# Substitutions in a minibinder against CorC

The target was the magnesium and cobalt efflux protein CorC from Duncaniella.

Target sequence: MIRAAYFVPQTKRIDDLLEEFRTQKIHMAIVVDEYGGTSGLVTMEDILEEIVGDISDEYDDELPFYTVESDGSYIFEGKTQLEDFIKITQLPAKDFEKMSEEVDTLAGLLLELKGDFPKRKESFIYKKHTFQAEDLSKKRITKVRYIPPKVKSEE

Starting binder: SPPPRRLSPEEQRRIIRAMVRIFREARRRGADAAGMVVEPDEPVPDSFLRLLEEFVRRLAEPEGRRGLLIAYIDDGRLYLAVRFEDQ

Predicted structure:
Amino acid sequence: MIRAAYFVPQTKRIDDLLEEFRTQKIHMAIVVDEYGGTSGLVTMEDILEEIVGDISDEYDDELPFYTVESDGSYIFEGKTQLEDFIKITQLPAKDFEKMSEEVDTLAGLLLELKGDFPKRKESFIYKKHTFQAEDLSKKRITKVRYIPPKVKSEE
Amino acid sequence: SPPPRRLSPEEQRRIIRAMVRIFREARRRGADAAGMVVEPDEPVPDSFLRLLEEFVRRLAEPEGRRGLLIAYIDDGRLYLAVRFEDQ
Repeated sequence: MIRAAYFVPQTKRIDDLLEEFRTQKIHMAIVVDEYGGTSGLVTMEDILEEIVGDISDEYDDELPFYTVESDGSYIFEGKTQLEDFIKITQLPAKDFEKMSEEVDTLAGLLLELKGDFPKRKESFIYKKHTFQAEDLSKKRITKVRYIPPKVKSEE
Repeated sequence: SPPPRRLSPEEQRRIIRAMVRIFREARRRGADAAGMVVEPDEPVPDSFLRLLEEFVRRLAEPEGRRGLLIAYIDDGRLYLAVRFEDQ
């Protein structure tokens, strides 16, 4: 089976190329230079990888990540803003109103609750919300686990 | 009325980078989802978010899972997450 080749110039803007991939339902493009010669093969995945580059997952430059584990718990970086945590989890902001005046981050929340540096995997309950000191470094809480209450499986 | 604003290439790359990073993190950990908060310097058009939804879906196909992009803007912040669902 022969598929029609889609040709793009090297100077094409990445957003335009991605939109063409979406709207024309193509899977790859052949990159051509200013002389009409083939300079490479590009898939959508190749474009996305080029945008990200070889930047390490440890590169910790801007905004914190979080994950949702298969058991439903969240693992946040400790520097996650408390207000972002509330919005992400859709918890009642009123539960955290007073705490937001005292602390800015999830790591700060745990420090405020304990009054001291926690032990790894230590659990804390705040207004029926369960948190764990998921990971620590020398003087920082690097990851905080939030454990939502269990939901009945039949619902 | 004015036409929809188009994101600068710089902002597009920042948001795409965020999407790829959370996709990779969820995949690497075997997590159901991953996310992050982005602070764009300009409004993010819905058409751009729909483009990213398509990309997340296509990136997840080799994993044998359904990939969903969850995106919303609140107070100038873009809350971005990738969630995997079993098919």

All structures and outcomes below were computed from predicted binding interfaces, and none was measured.

1. The first round made R17K, M36E and F55M in the binder. R17 had rested on target I55, M36 on target L63 and F65, and F55 on target L18, M44 and L48. The substitutions were expected to lower affinity, so the starting design remained the parent, the best design so far. K17 only grazed target I51, while E36 kept just target L63 and M55 just target L48. Placing a charge beside hydrophobic side chains may have contributed.

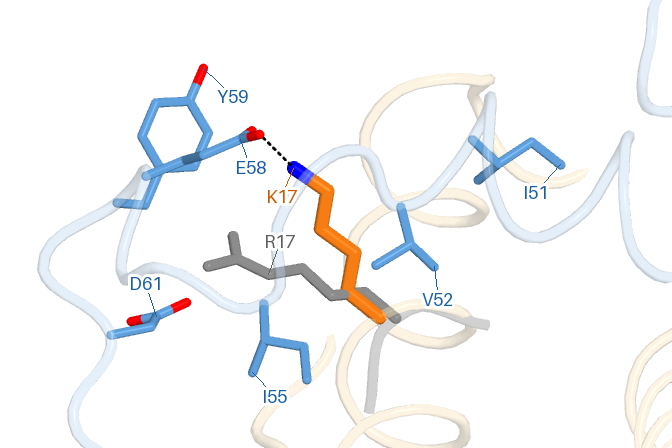
R17K near target I51 and I55, with the old side chain gray, the new one orange and target residues blue. Dashes in these pictures mark polar contacts in a single prediction; the text goes by what most predictions agree on, which may be fewer bonds.

2. Next came M36A, D74E and Y79H. Binder M36 had touched target L63 and F65, D74 had paired with target K87, and Y79 had hydrogen-bonded to target D84 while lying against K87 and I88. Owing to these substitutions, the predicted complex weakened greatly, and they were dropped. E74 kept the salt bridge, but A36 lost target L63 and H79 lost the hydrogen bond and most packing. The smaller side chains probably left both patches underfilled.

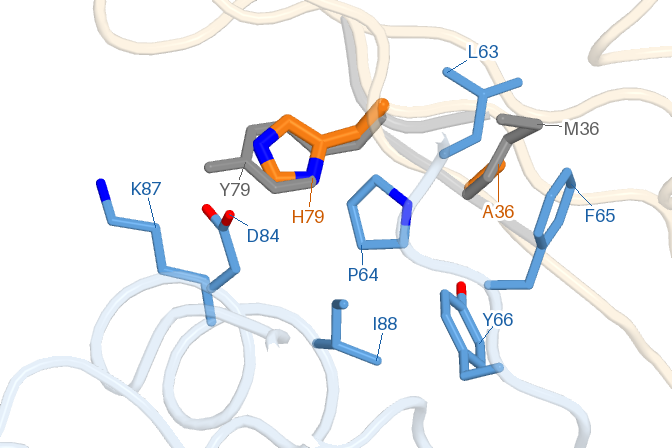
M36A and Y79H with target L63, F65, D84, K87 and I88.

3. This round tried I16L, I22R and D75R. Binder I16 had only brushed target L18 and L48, I22 target F65, and D75 target K87. The model indicated a stronger interface, and this became the parent. In a shifted pose, L16 settled against target I51, and R75 grazed target E83. Binder R22 lay on target F65, formed a salt bridge with E77 and hydrogen-bonded to the D60 backbone. Binder R13 and R17 gained bridges to target D15 and D60, although binder R29 lost its bridge to target E69. Arginine plausibly suited position 22 because its long stem could cover a ring while its tip reached an acid.

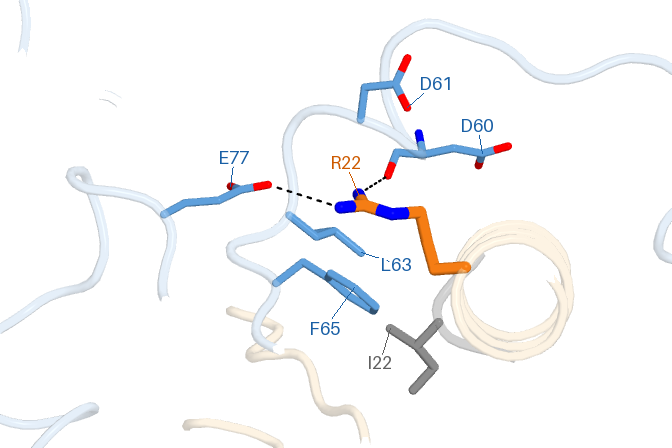
I22R near target D60, F65 and E77, with the old binder laid onto the new pose.

4. The binder then received A33R, P43M and Y72E. A33 had packed and shared a backbone hydrogen bond with target V68, P43 had no steady partner, and Y72 had leaned on target K87. Affinity was expected to fall, and the parent stayed. R33 retained alanine's contacts, M43 found none, and E72 formed a salt bridge with target K87. These contacts did not explain the decline.

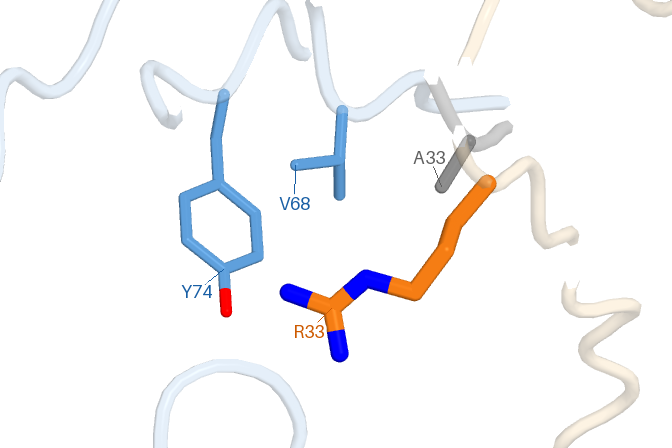
A33R beside target V68 and Y74.

5. R14Y, L51M and F55N followed. Binder R14 had paired with target D57 and touched Y59, L51 had met target L18, and F55 had covered target L18, M44 and L48. With these changes, the modelled complex became far weaker, and they were discarded. The pose moved, with Y14 against target Y59 and L63, M51 lacking steady contact, and N55 scarcely reaching target L48. Lost salt bridges, including binder R17 to target D60, and a polar asparagine facing a hydrophobic patch were plausible costs.

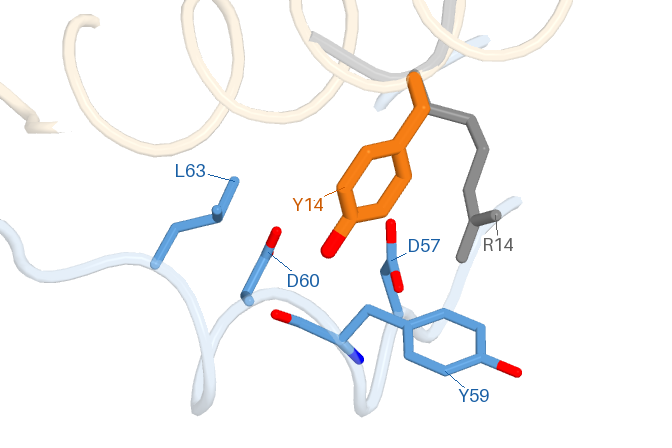
R14Y near target D57, Y59 and L63, with the old binder laid onto the new pose.

6. The next set was A31S, V38F and Y72D. Binder A31 had contacted target T67, V38 had skimmed target L63, and Y72 had rested on target K87. The model pointed to a weaker interface, leaving the parent in place. Yet S31 added a hydrogen bond to target E69, F38 packed against target L63, and D72 paired with target K87. Binder F23 lost its contact with target F65, which may have outweighed those gains.

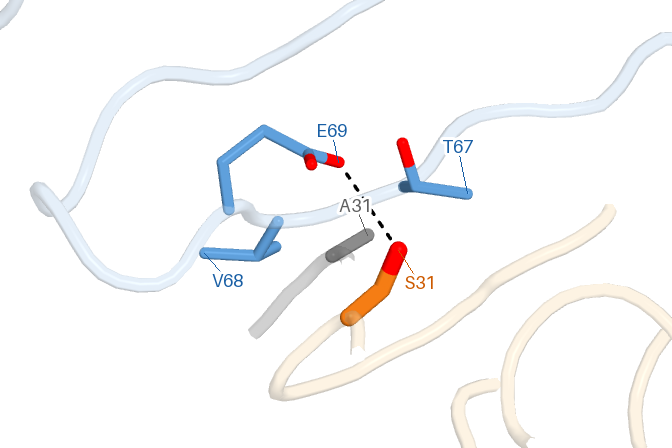
A31S beside target T67, V68 and E69.

7. This round combined E39D, R75N and Y79W. Binder E39 had hydrogen-bonded to target Q81, R75 had brushed target E83, and Y79 had both packed and hydrogen-bonded at target D84. The set was expected to lower affinity sharply and was not kept. D39 and N75 had no steady partners. W79 preserved the packing without the hydrogen bond, while binder V37, Y72 and D74 lost packing at target D84 or K87. The bulkier ring, lacking tyrosine's hydroxyl, may have unsettled its neighbors.

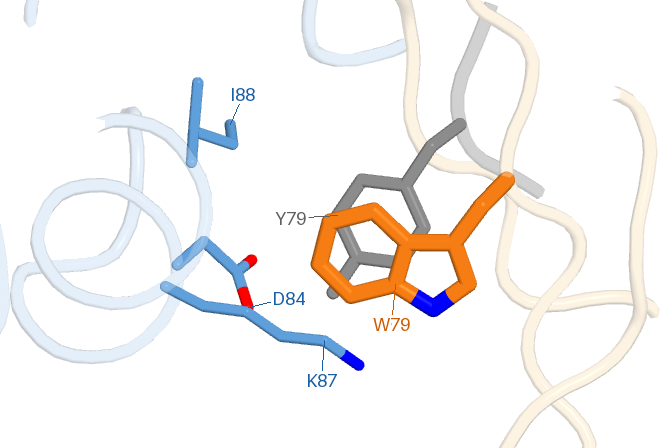
Y79W with target D84, K87 and I88.

8. R17S, E39D and R77K came next. Binder R17 had formed salt bridges with target D57 and D60, E39 had bonded to target Q81, and R77 had paired with target D84. The predicted complex held about as well as before, and the parent was retained. S17 touched target I55 and D39 disengaged, but K77 kept the bridge and took up target Q81. This, with new contacts from binder R21 to target I55 and D57, may have offset the losses.

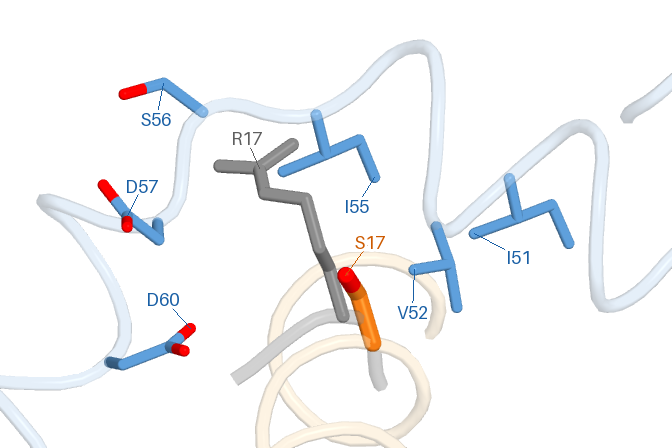
R17S near target I55, D57 and D60.

9. The binder next took R22Y, L51V and Y72L. Its R22 had engaged target D60, F65 and E77, its L51 target L18, and its Y72 target K87. The model reported a much weaker interface, so the parent stood. V51 touched target I14, D15 and L18, and L72 stayed on target K87. Y22 kept target F65 and bonded to the L63 backbone, but lost the E77 salt bridge. That missing charge was a likely cost, alongside contacts lost by binder R13 and F23.

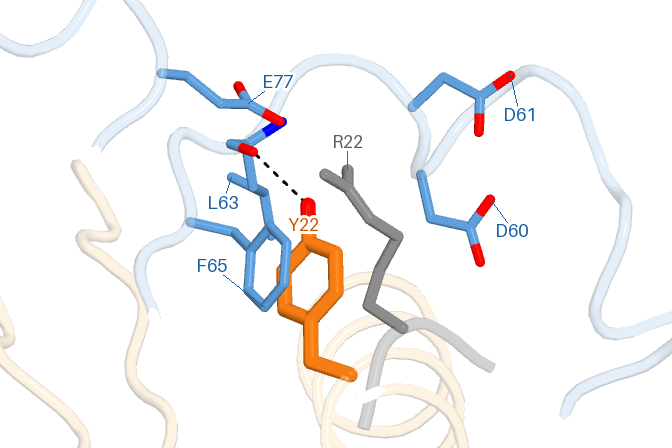
R22Y with target D60, L63, F65 and E77.

10. This round introduced D32P, M36L and Y72E. Binder D32 had shared a backbone hydrogen bond with target V68 and touched S70, M36 had lain on target L63 and F65, and Y72 on target K87. The substitutions were expected to raise affinity and were carried into a new parent. P32 traded the hydrogen bond for packing along target V68, E69 and S70, L36 kept methionine's partners, and E72 paired with target K87. Binder R29, A34 and V37 gained contacts with target E69, T67 and P64, respectively. Proline may have steadied the entry to the binder's first strand. Y72E had also appeared in round 4, so it did not guarantee a gain.

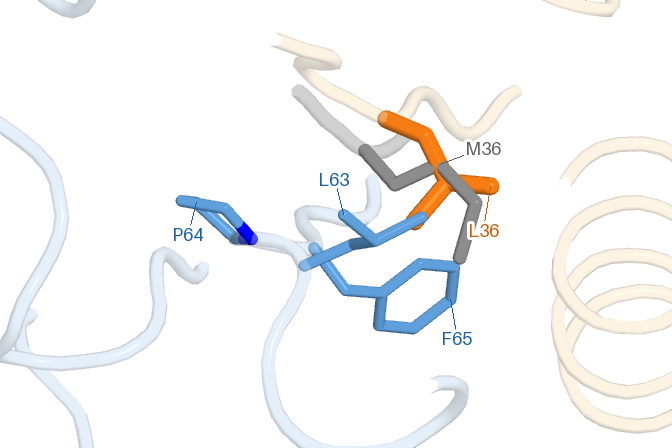
M36L against target L63, P64 and F65.

11. R22W, P32A and E54W were tried together. Binder R22 had engaged target F65 and E77, P32 had lined target V68 through S70, and E54 had grazed target R22, H27 and M44. Owing to these changes, the computed complex weakened markedly, and they were dropped. W54 packed against target L18, R22 and M44, but W22 kept only target F65, and A32 only a backbone bond to target V68. Again, an aromatic ring seemed a poor replacement for the charge at binder position 22.

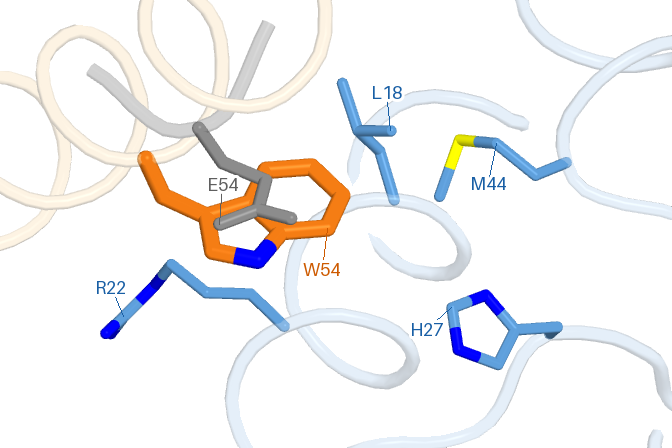
E54W among target L18, R22, H27 and M44.

12. Then came I15Y, R58S and D74W. Binder I15 had touched target Y59, R58 had touched target M44, and D74 had paired with target K87. The model showed a far weaker interface, and the parent was unchanged. Y15 moved to target L63, S58 merely skimmed target H27, and W74 lay on target E83 and K87 without a salt bridge. Losing that bridge, and the one from binder R17 to target D60, probably contributed.

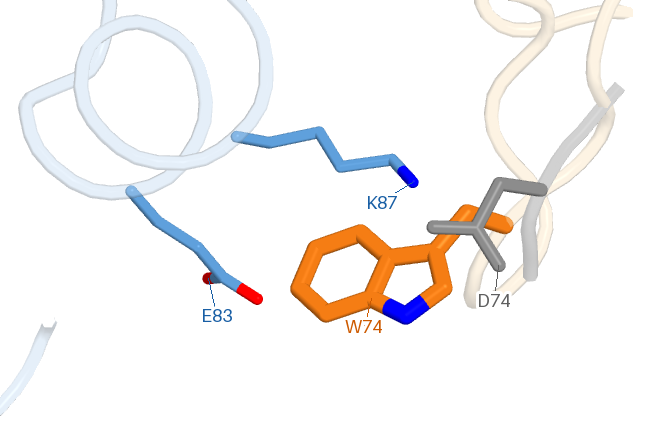
D74W beside target E83 and K87.

13. This round made L16N, R17W and E72Q. Binder L16 and R17 had both contacted target I51, R17 had also paired with target D57 and D60, and E72 with target K87. Affinity was expected to drop steeply, and the variant was set aside. It could not be placed reliably on the target, so its contacts were unknown. Removing a hydrophobic contact and complementary charges together may have been too much.

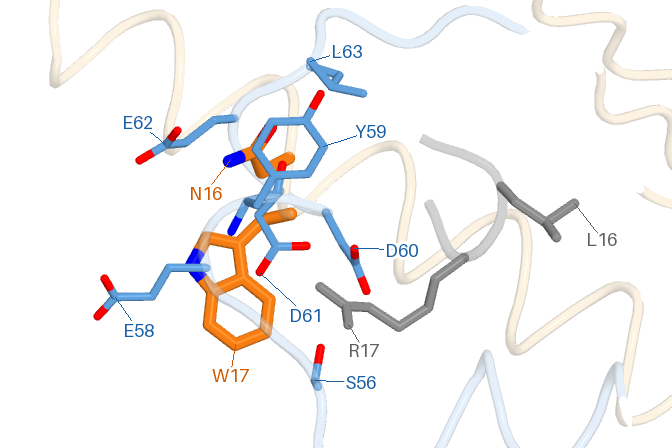
R17W and L16N near target Y59, D60 and D61, with the variant laid onto the earlier design's pose.

14. P9R, I15L and R50S followed. Binder P9 had brushed target R13, I15 had rested on target Y59, and R50 had sat near the like charge of target R22. As a result of these substitutions, the predicted complex weakened, and the parent remained. R9 paired with target D16 but approached the positive target R13, L15 switched to target L63, and S50 grazed target R22. As in round 12, binder R17 lost its bridge to target D60 and binder V37 its packing against target P64, suggesting that I15 helped hold this arrangement.

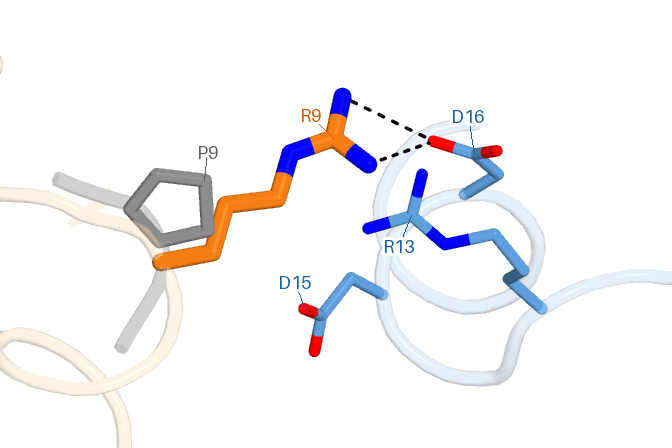
P9R near target R13, D15 and D16.

15. The next substitutions were E11S, R50Y and F55A. Binder E11 had skimmed target Y59, R50 had neighbored target R22, and F55 had covered target L18, M44 and L48. The model left the interface about as strong as before, and the parent was kept. S11 had no steady contact, Y50 brushed target H27, and A55 retained only target L48. The large ring therefore appeared dispensable here, though relief of charge repulsion at binder position 50 may have masked a cost.

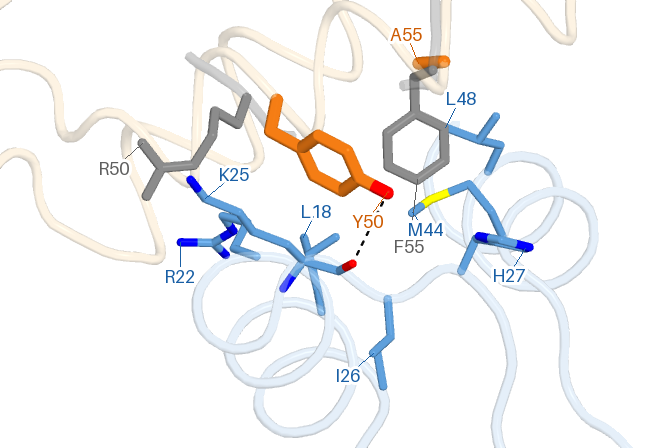
F55A and R50Y with target L18, R22, H27, M44 and L48.

16. This round tested R21E, A26L and R75W. Binder R21 had bonded to the target's V52 backbone and paired with its D60, A26 had grazed target F65 and T67, and R75 had paired with target E83. The set was expected to lower affinity greatly and was not adopted. No trustworthy pose emerged from which to read contacts. Reversing a charge beside target D60 and removing another beside target E83 were plausible causes, as was crowding by leucine.

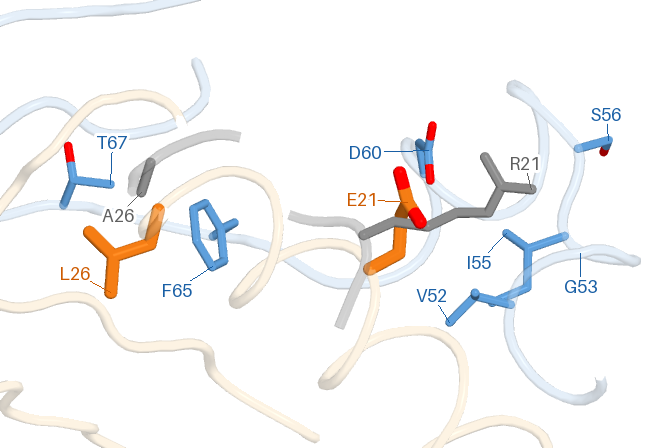
R21E and A26L near target V52, D60, F65 and T67, with the variant laid onto the earlier design's pose.

The best design came from round 10 and carried I16L, I22R, D32P, M36L, Y72E and D75R. Its interface was confidently modelled and predicted to be far better than the starting one.

Final binder: SPPPRRLSPEEQRRILRAMVRRFREARRRGAPAAGLVVEPDEPVPDSFLRLLEEFVRRLAEPEGRRGLLIAEIDRGRLYLAVRFEDQ

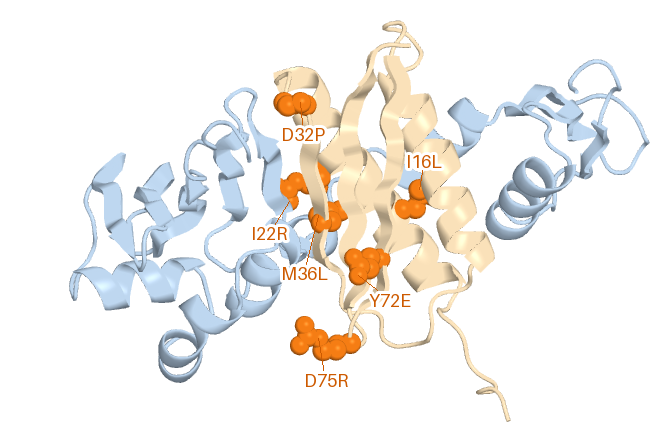
The final complex, with the target pale blue, the binder pale orange and side chains that differ from the start as orange spheres.

Because substitutions always came in groups, preferences at single positions remained inferences. The predictions favored a hydrophobic face on the binder's first helix, with I15, L16, V20 and F23 meeting target Y59, I51, V52 and F65. Around it they favored arginines facing target acids, especially binder R22 at target E77 and R21 at target D60. Along the binder's first strand, they favored backbone pairing with target P64, Y66 and V68, preceded by proline at binder position 32 and supported by leucine at 36.

At the target helix bearing E83, D84 and K87, the predictions favored acids at binder positions 72 and 74, positive side chains at 75 and 77, and tyrosine at 79 for both packing and hydrogen bonding. They disfavored sets that put aromatics at binder positions 22 or 74, made 36 small or charged, or replaced Y79. Binder R17 and F55 could be shortened in some combinations, and added bulk did not rescue designs that gave up important charge pairs.